# Antibody Fv variants against 30S ribosomal protein S14

The target was 30S ribosomal protein S14 from Bifidobacterium callimiconis.

Target sequence: MTWEKSNEEYQNTVSTFPFTLRNGDSFPNNMSDDGGKSTLYAEGWGQDQAYFYWECSTERYILDNHQTDSAGTQEALNDLRKMTETNWYKTYIEDPDNNFVNDVITPAGLGDVSMLQEFYQSDCIWYRKINNIN

Starting Fv, numbered sequentially along each chain: VH: EVQLLESGGGLVQPGGSLRLSCAASGFTLRDYSMSWVRQAPGKGLEWVSAIQHRRKLPYYADSVKGRFTISRDNSKNTLYLQMNSLRAEDTAVYYCARLEITPNKIPLLWGRGTLVTVSS VL: QSVLTQPPSVSAAPGQKVTISCSGSSSNIGDGDVSWYQQLPGTAPKLLIYDNNKRPSGIPDRFSGSKSGTSATLGITGLQTGDEADYYCGTLNHTLKVWVFGGGTKLTVL

Modelled complex:
């Protein structure tokens, strides 16, 4: 797919996005162009951009608030679990053993956010750039 | 110790197939983006393919797209490159690489390489 | 995809300083971190510089790196005959996880 076609996929995914962003965040109007507009992108790339942006917003909330907002943290963790049940996740994410739930979500619900922090560091570079976060 | 060990290279005729393996030790392969990079004799480094952390869909250089398939078996902690319809220009040492994007960490871990020779 | 440009060769005498340039674009060097690799004849490439200017353990401080805009530079001071090698710059596209490499620079120590 061209960047333009992937961006249409992104915008369509955002327009029907099933979960609420946190932190007062909003979706960017366009997906990242850091990969270059002349690059060919895989089918599903635009969906990935929308879902990972939302995941990053949610992970940031948990990381910032898990010690002071137990109810909000559990609601955010429940939304992450629902993310793993979406058609997007089943189609584009390699997680046949449900490791995101078992190794990231469940430990975070018990207060161990160390793995969630690792995923945030590796998967959220674009999210942090957009929101001016280090 | 953190290591990548490539195997499966050899001599093959044009139009033939090979599967390269890259055994990872000292780290969990599924937690990293992984890549294949090649170097033809007397030439520079060329990126071949990558598979990203968490994502199913890999990326390929135009020169190999449709002929090569990158995959991983997380239960064996092993990365693969299936090479079909091989051409003479595919002759190279193939390196397995682990990609690191976190600041203050080493950005690339190489294997030792495995030689693929495509010759009549 | 973006191609990083390096001079094909550079040369200098032992004890001298040399610099090797790497020119790219905003989508690679501009947005990414630059690494440098040394490849001695008959060996695999070895990481020399990462994160634009950092040295792994065991790399002497006469090797240095810098980045400015869409260009990067490897500096080598106090040249030794053992520094004669091919040198590659590389950068990771953070969005696609695609590595982009320079064409390499042959350093000759005369």
């Amino acid at each position: 797919m061209t960047w333009e076609k992937s961006n249409e996929e992104y915008q369509n995914t955002v327009s029907t996005f099933p979960f609420t962003l946190r932190n007062g965040d909003s979706f960017p109007n366009n997906m990242s162009d850091d990969g270059g507009k002349s690059t060919l992108y895989a089918e599903g790339w635009g969906q990935d951009q929308a879902y990972f942006y939302w995941e990053c917003s949610t992970e940031r909330y948990i990381l910032d608030n898990h010690q002071t907002d137990s109810a909000g943290t559990q609601e955010a963790l429940n939304d992450l679990r629902k993310m793993t049940e979406t058609n997007w996740y089943k189609t584009y994410i390699e997680d046949p053993d449900n490791n995101f739930v078992n190794d990231v979500i469940t430990p975070a619900g018990l207060g161990d956010v160390s793995m969630l922090q690792e995923f945030y560091q590796s998967d959220c570079i674009w999210y942090r750039k957009i929101n001016n976060i280090n | 110790e953190v290591q990548l060990l490539e195997s499966g290279g050899g001599l093959v005729q044009p139009g033939g197939s090979l599967r390269l393996s890259c055994a990872a030790s000292g780290f969990t392969l599924r937690d990293y983006s992984m890549s294949w990079v090649r170097q033809a004799p007397g030439k520079g480094l060329e990126w071949v393919s990558a598979i990203q952390h968490r994502r199913k869909l890999p990326y390929y250089a135009d020169s190999v797209k449709g002929r090569f398939t990158i995959s991983r078996d997380n239960s064996k902690n092993t990365l693969y490159l299936q090479m079909n319809s091989l051409r003479a220009e595919d002759t190279a040492v193939y390196y397995c690489a682990r990609l690191e994007i976190t600041p203050n960490k080493i950005p690339l871990l190489w294997g030792r390489g495995t030689l693929v020779t495509v010759s009549s | 995809q973006s191609v990083l440009t390096q001079p094909p060769s550079v040369s200098a005498a032992p004890g001298q300083k040399v610099t090797i340039s790497c020119s790219g674009s905003s989508s690679n060097i501009g947005d990414g971190d630059v690494s440098w690799y040394q490849q001695l004849p008959g060996t695999a490439p070895k990481l020399l510089i990462y994160d634009n200017n950092k040295r792994p353990s065991g790399i002497p401080d006469r090797f240095s790196g810098s980045k400015s805009g869409t260009s990067a530079t490897l500096g080598i001071t106090g040249l030794q005959t053992g520094d004669e090698a091919d040198y590659y710059c590389g950068t990771l596209n953070h969005t696609l996880k695609v590595w982009v490499f320079g064409g390499g620079t042959k350093l000759t120590v005369l």

All structures and binding outcomes here are computed predictions, with no experimental measurements behind them.

## Aliphatic contacts of CDR-H2, CDR-H3 and CDR-L3

The first mutant combined heavy L57->K and heavy I101->H. Heavy L57 had rested against target A42 and Y92, and heavy I101 against target S122 and I125. In the model, the changes rendered the binder far less sticky toward the target. No reliable complex emerged. Polar side chains may have suited these largely nonpolar contacts poorly, but neither change was tested alone.

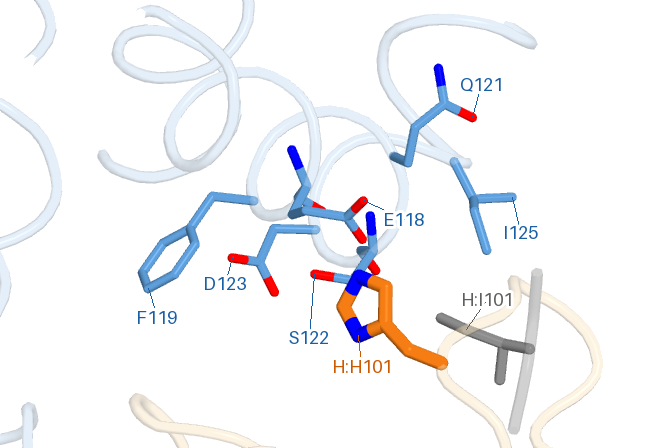
Heavy I101->H, placed on the parent's pose near target S122 and I125, with the old side chain gray, the new one orange and target residues blue. The close-ups each come from a single predicted structure, whose polar contacts are dashed; a bond that most other predictions lack is treated as absent in the text.

Light L96->Y replaced a leucine that lay against target G35, T39, Y41 and W45. The change was predicted to strongly disfavor complex formation. The binding mode became uncertain, perhaps because the larger ring was hard to accommodate with its neighbors unchanged.

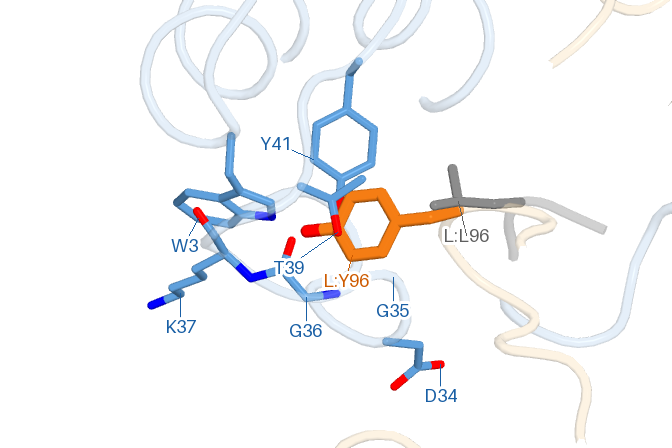
Light L96->Y, placed on the parent's pose near target G35, T39 and Y41.

Light L96->Y was then paired with light T95->N, at a threonine that had touched target D34 and W45. Carrying both, the binder was expected to attach about as firmly as the parent sequence, which was retained. Light N95 hydrogen-bonded to target D34, while light Y96 kept target G35 and W45 but lost T39 and Y41. Tolerance of the tyrosine thus appeared to depend on the adjacent residue.

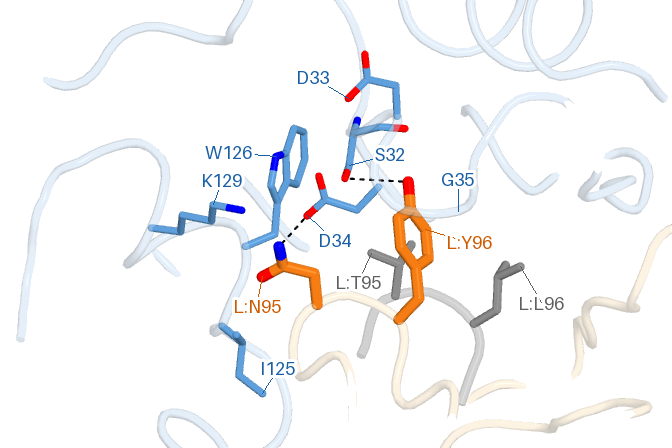
Light T95->N and L96->Y near target D34 and G35.

## CDR-H1, CDR-H2 and the light-chain loops near target D34

Heavy R30->I was combined with light S27->A. The arginine had formed a salt bridge with target D103, whereas the serine only grazed target D34. The pair rendered the modelled binder much less sticky, and no dependable pose was found. Loss of the salt bridge was a plausible cause, although the serine's contribution could not be separated.

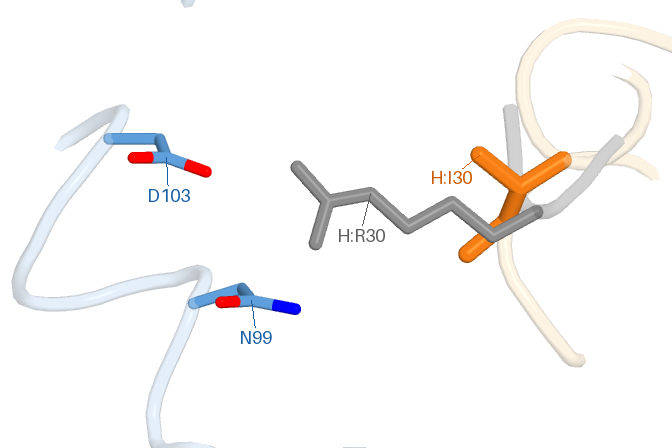
Heavy R30->I, placed on the parent's pose near target N99 and D103.

The next mutant carried heavy R55->Y and light T95->D. Heavy R55 had lain along target W45, D48 and F52, and light T95 against target D34 and W45. These changes were computed to heavily disfavor complex formation, leaving no trustworthy structure. An aspartate beside target D34 could have been repelled, or the rigid tyrosine could have fitted badly where a flexible arginine had been.

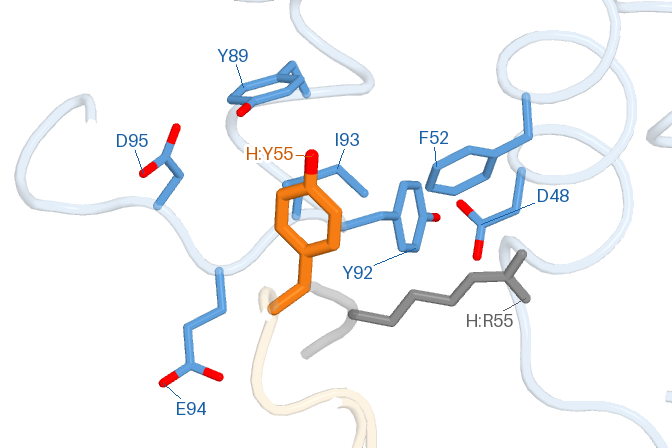
Heavy R55->Y, placed on the parent's pose near target D48, F52 and Y92.

Heavy R55->S shortened the same arginine and came with heavy I101->L, at the contact with target S122 and I125. The binder was predicted to attach with roughly equal firmness, and the parent sequence stayed. Heavy S55 hydrogen-bonded to target D48, and heavy L101 touched only target S122. Arginine therefore seemed dispensable at heavy 55, though the changes may have offset each other.

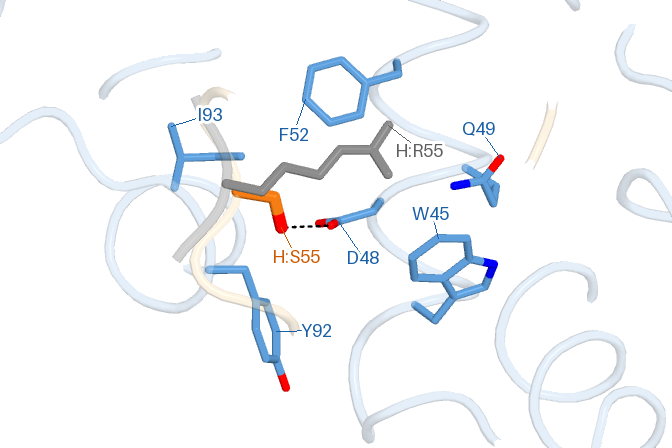
Heavy R55->S near target W45, D48 and F52.

Heavy Q52->P and H53->F altered adjacent CDR-H2 residues. The glutamine had brushed target W45, and the histidine had contacted target F119 while hydrogen-bonding to target D123. The changes left the binder less sticky in the prediction. Heavy F53 still met target F119 but could not form the hydrogen bond, and heavy P52 made no lasting contact. Either the missing bond or proline's backbone restraint could explain the decline.

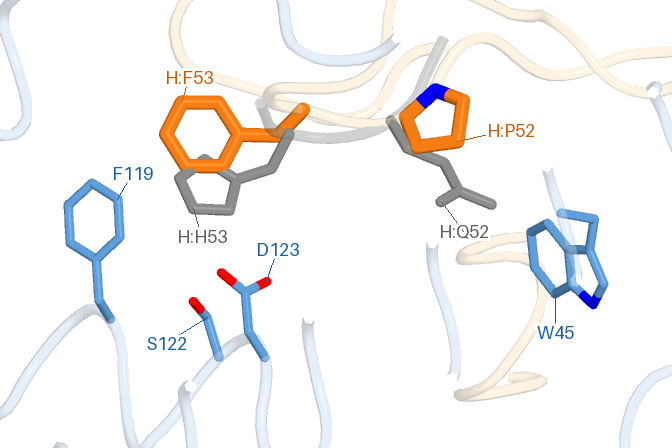
Heavy Q52->P and H53->F near target W45, F119 and D123.

## The target surface around I125 and Y92

Heavy I101->L, at target S122 and I125, was next paired with light H94->F, whose histidine had only just reached target I125. The combination was predicted to favor complex formation and became the parent sequence. Heavy L101 preserved the isoleucine's contacts, while light F94 settled against target I125 and K129. An unfavorable approach of light D31 to target D34 also disappeared. The added nonpolar packing suggested a role for the phenylalanine, but it was not tested alone.

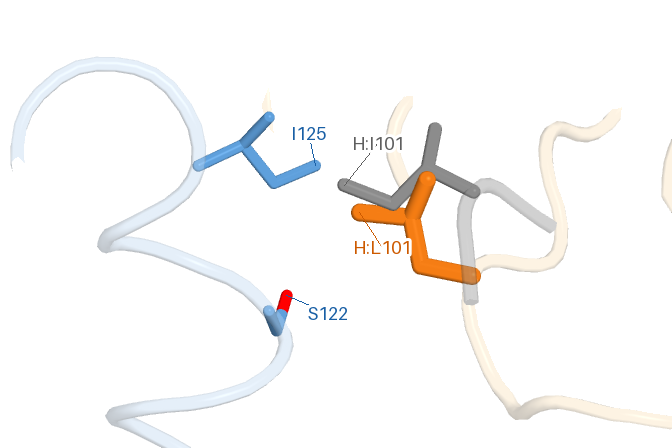
Heavy I101->L beside target S122 and I125.

Heavy L57->D replaced a leucine that now touched target A42, G44 and Y92. Carrying it, the binder was expected to attach less firmly. The aspartate retained only target A42. Heavy R55 also shifted from target F52 toward W45 and D48, and heavy N74 lost its hydrogen bond to target E94. A short, charged side chain probably covered this nonpolar patch poorly.

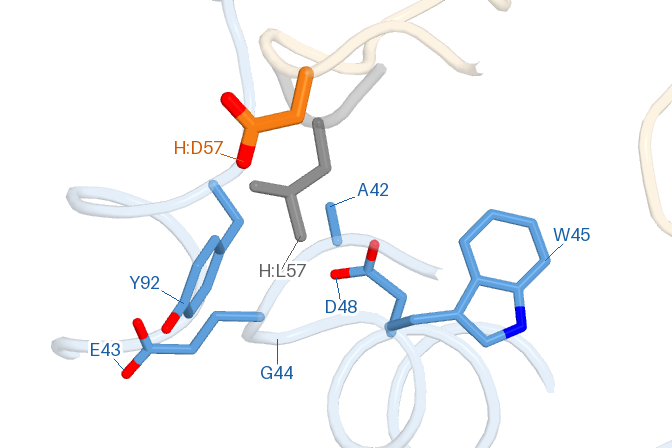
Heavy L57->D near target A42, G44 and Y92.

Heavy D31->T was tested with light N93->S. The aspartate had no persistent target contact, and the asparagine had hydrogen-bonded to the backbone of target D34. The changes rendered the modelled binder less sticky. Light S93 still hydrogen-bonded to target D34, and heavy T31 stayed out of contact. Hydrogen bonds from heavy K56 to target T91 and from heavy N74 to target E94 were lost, but the local contacts did not explain why.

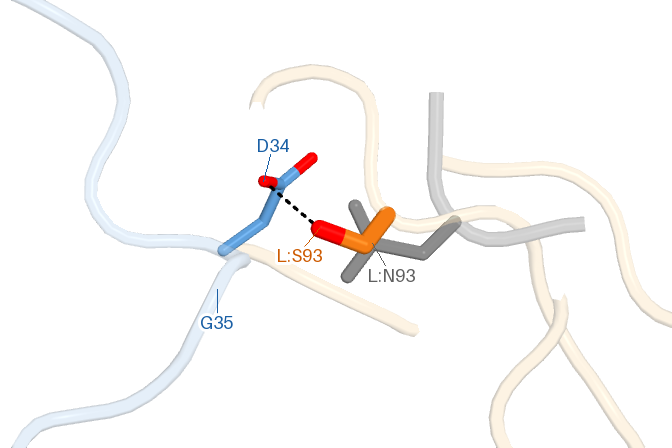
Light N93->S beside target D34 and G35.

Another mutant joined heavy L57->P with light D31->S. The leucine had covered target A42, G44 and Y92, and the aspartate had formed a salt bridge with target K129. The pair was computed to strongly disfavor complex formation, and no credible pose was obtained. Proline may have distorted CDR-H2 where it paired with the target backbone, and serine could not supply the charge for the salt bridge.

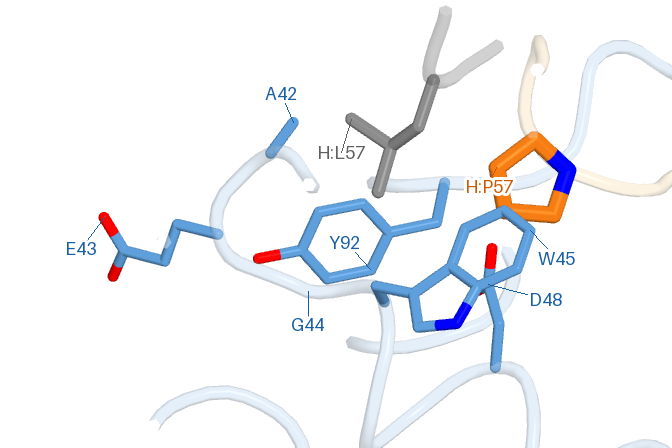
Heavy L57->P, placed on the parent's pose near target A42, G44 and Y92.

Light T95->S and K97->F both lay in CDR-L3. The threonine had hydrogen-bonded to target S32, and the lysine had engaged the backbone of target S122 and formed a salt bridge with target D123. Carrying these changes, the binder was predicted to attach more firmly, and both entered the parent sequence. Light S95 hydrogen-bonded to the backbone of target G35, and light F97 leaned on target I125. Nonpolar burial may have outweighed the lost salt bridge, though the serine could also have contributed.

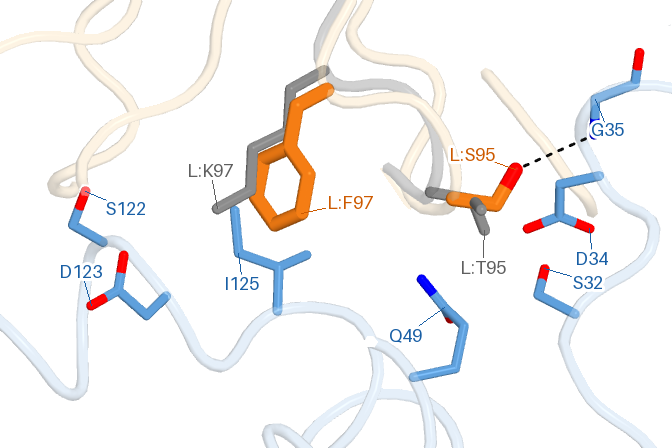
Light T95->S and K97->F near target S32, G35, D123 and I125.

## CDR-H3

Heavy T102->K replaced a threonine that made only glancing contact with target Q121. It rendered the binder stickier in the model and was carried into the parent sequence. The lysine formed a salt bridge with target E118 and lay along target Q121 and S122. Heavy P103 also gained contact with target Q121, and light L92 with target I125. The long, positive side chain probably reached an acidic partner that threonine could not.

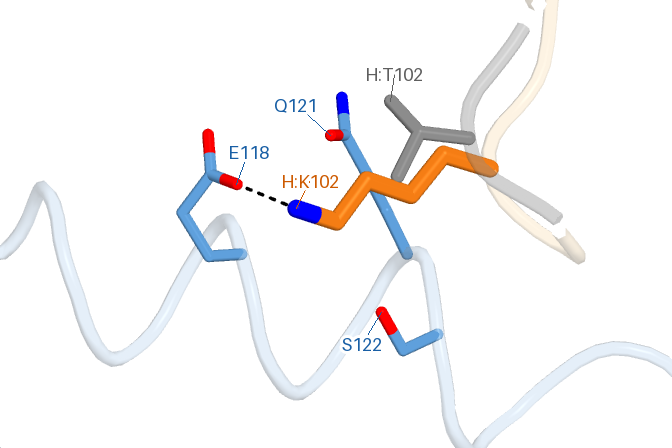
Heavy T102->K beside target E118, Q121 and S122.

Heavy N104->G altered a residue with no stable target contact. The change was predicted to disfavor complex formation. Glycine made no contact either, and heavy L57 lost its contact with target W45. The contacts offered no direct explanation, although glycine may have loosened the loop.

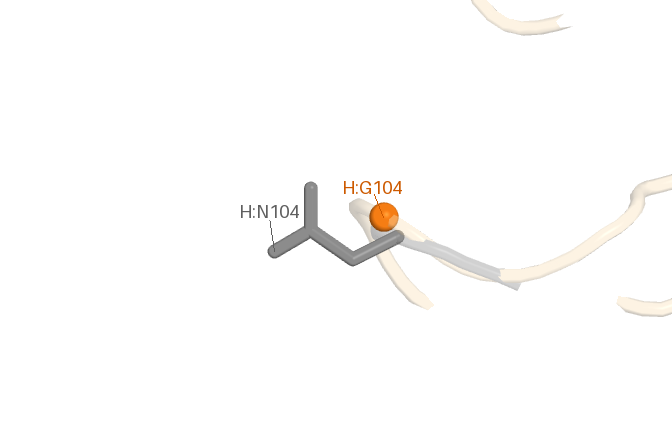
Heavy N104->G, with no target residue close enough to be drawn.

Heavy E100->Y also replaced a residue that did not steadily touch the target. Carrying it, the binder was expected to attach less firmly. The tyrosine found no target partner. Heavy Y59 gained contact with target W45, but heavy P103 left target Q121 and light S95 lost a hydrogen bond to the backbone of target S32. The glutamate may have helped position the loops indirectly.

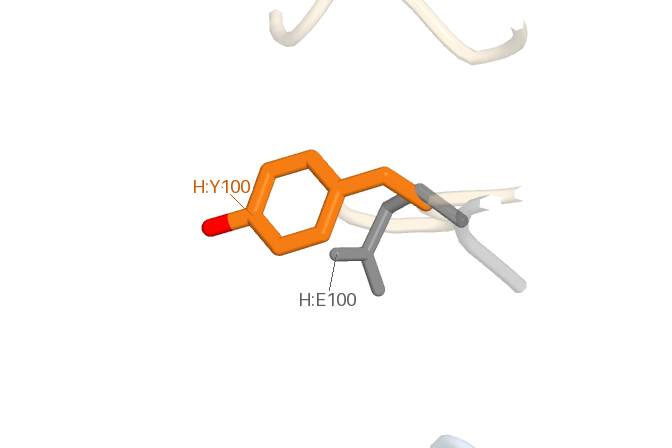
Heavy E100->Y, with no target residue near enough to be shown.

## Interface preferences

The best design carried heavy I101->L and T102->K with light H94->F, T95->S and K97->F. Its predicted binding was far better than that of the starting Fv, and its interface was modelled with confidence.

Best design: VH: EVQLLESGGGLVQPGGSLRLSCAASGFTLRDYSMSWVRQAPGKGLEWVSAIQHRRKLPYYADSVKGRFTISRDNSKNTLYLQMNSLRAEDTAVYYCARLELKPNKIPLLWGRGTLVTVSS VL: QSVLTQPPSVSAAPGQKVTISCSGSSSNIGDGDVSWYQQLPGTAPKLLIYDNNKRPSGIPDRFSGSKSGTSATLGITGLQTGDEADYYCGTLNFSLFVWVFGGGTKLTVL

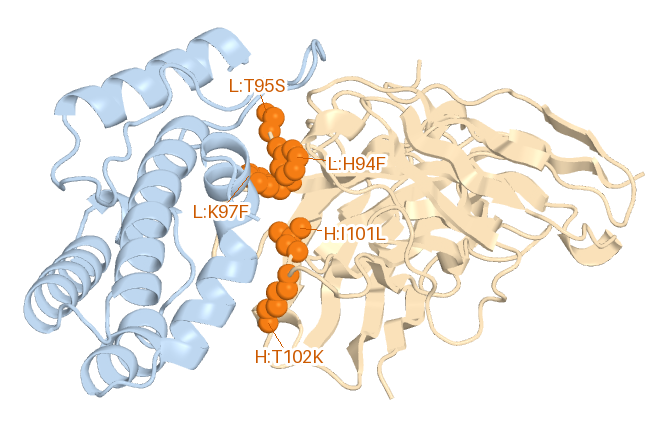
The whole final complex, with the target pale blue, the binder pale orange and side chains differing from the start as orange spheres.

The predictions favored a conserved CDR-H2 core. Heavy R54, never varied, lay against target F52, F100 and F119 and formed salt bridges with target E55 and D123. Heavy K56, also unvaried, hydrogen-bonded to the target backbone from K90 to Y92. Beside them, the preferred residues were a hydrogen-bonding histidine at heavy 53 and a nonpolar leucine at heavy 57.

Around target I125, W126 and K129, the favored designs presented nonpolar side chains: leucine at heavy 101 and phenylalanine at light 94 and 97, the latter finally resting on target W126. They also placed a positive charge at heavy 102 for target E118, a negative one at light 31 for target K129, a small polar residue at light 95, and leucine at light 96 against target T39 and Y41.

The models argued against aspartate at heavy 57, glycine at heavy 104, tyrosine at heavy 100 and, on its own, tyrosine at light 96. Evidence from paired changes only also discouraged proline in CDR-H2, lysine at heavy 57, an acid at light 95, and removal of the charge at heavy 30 or light 31.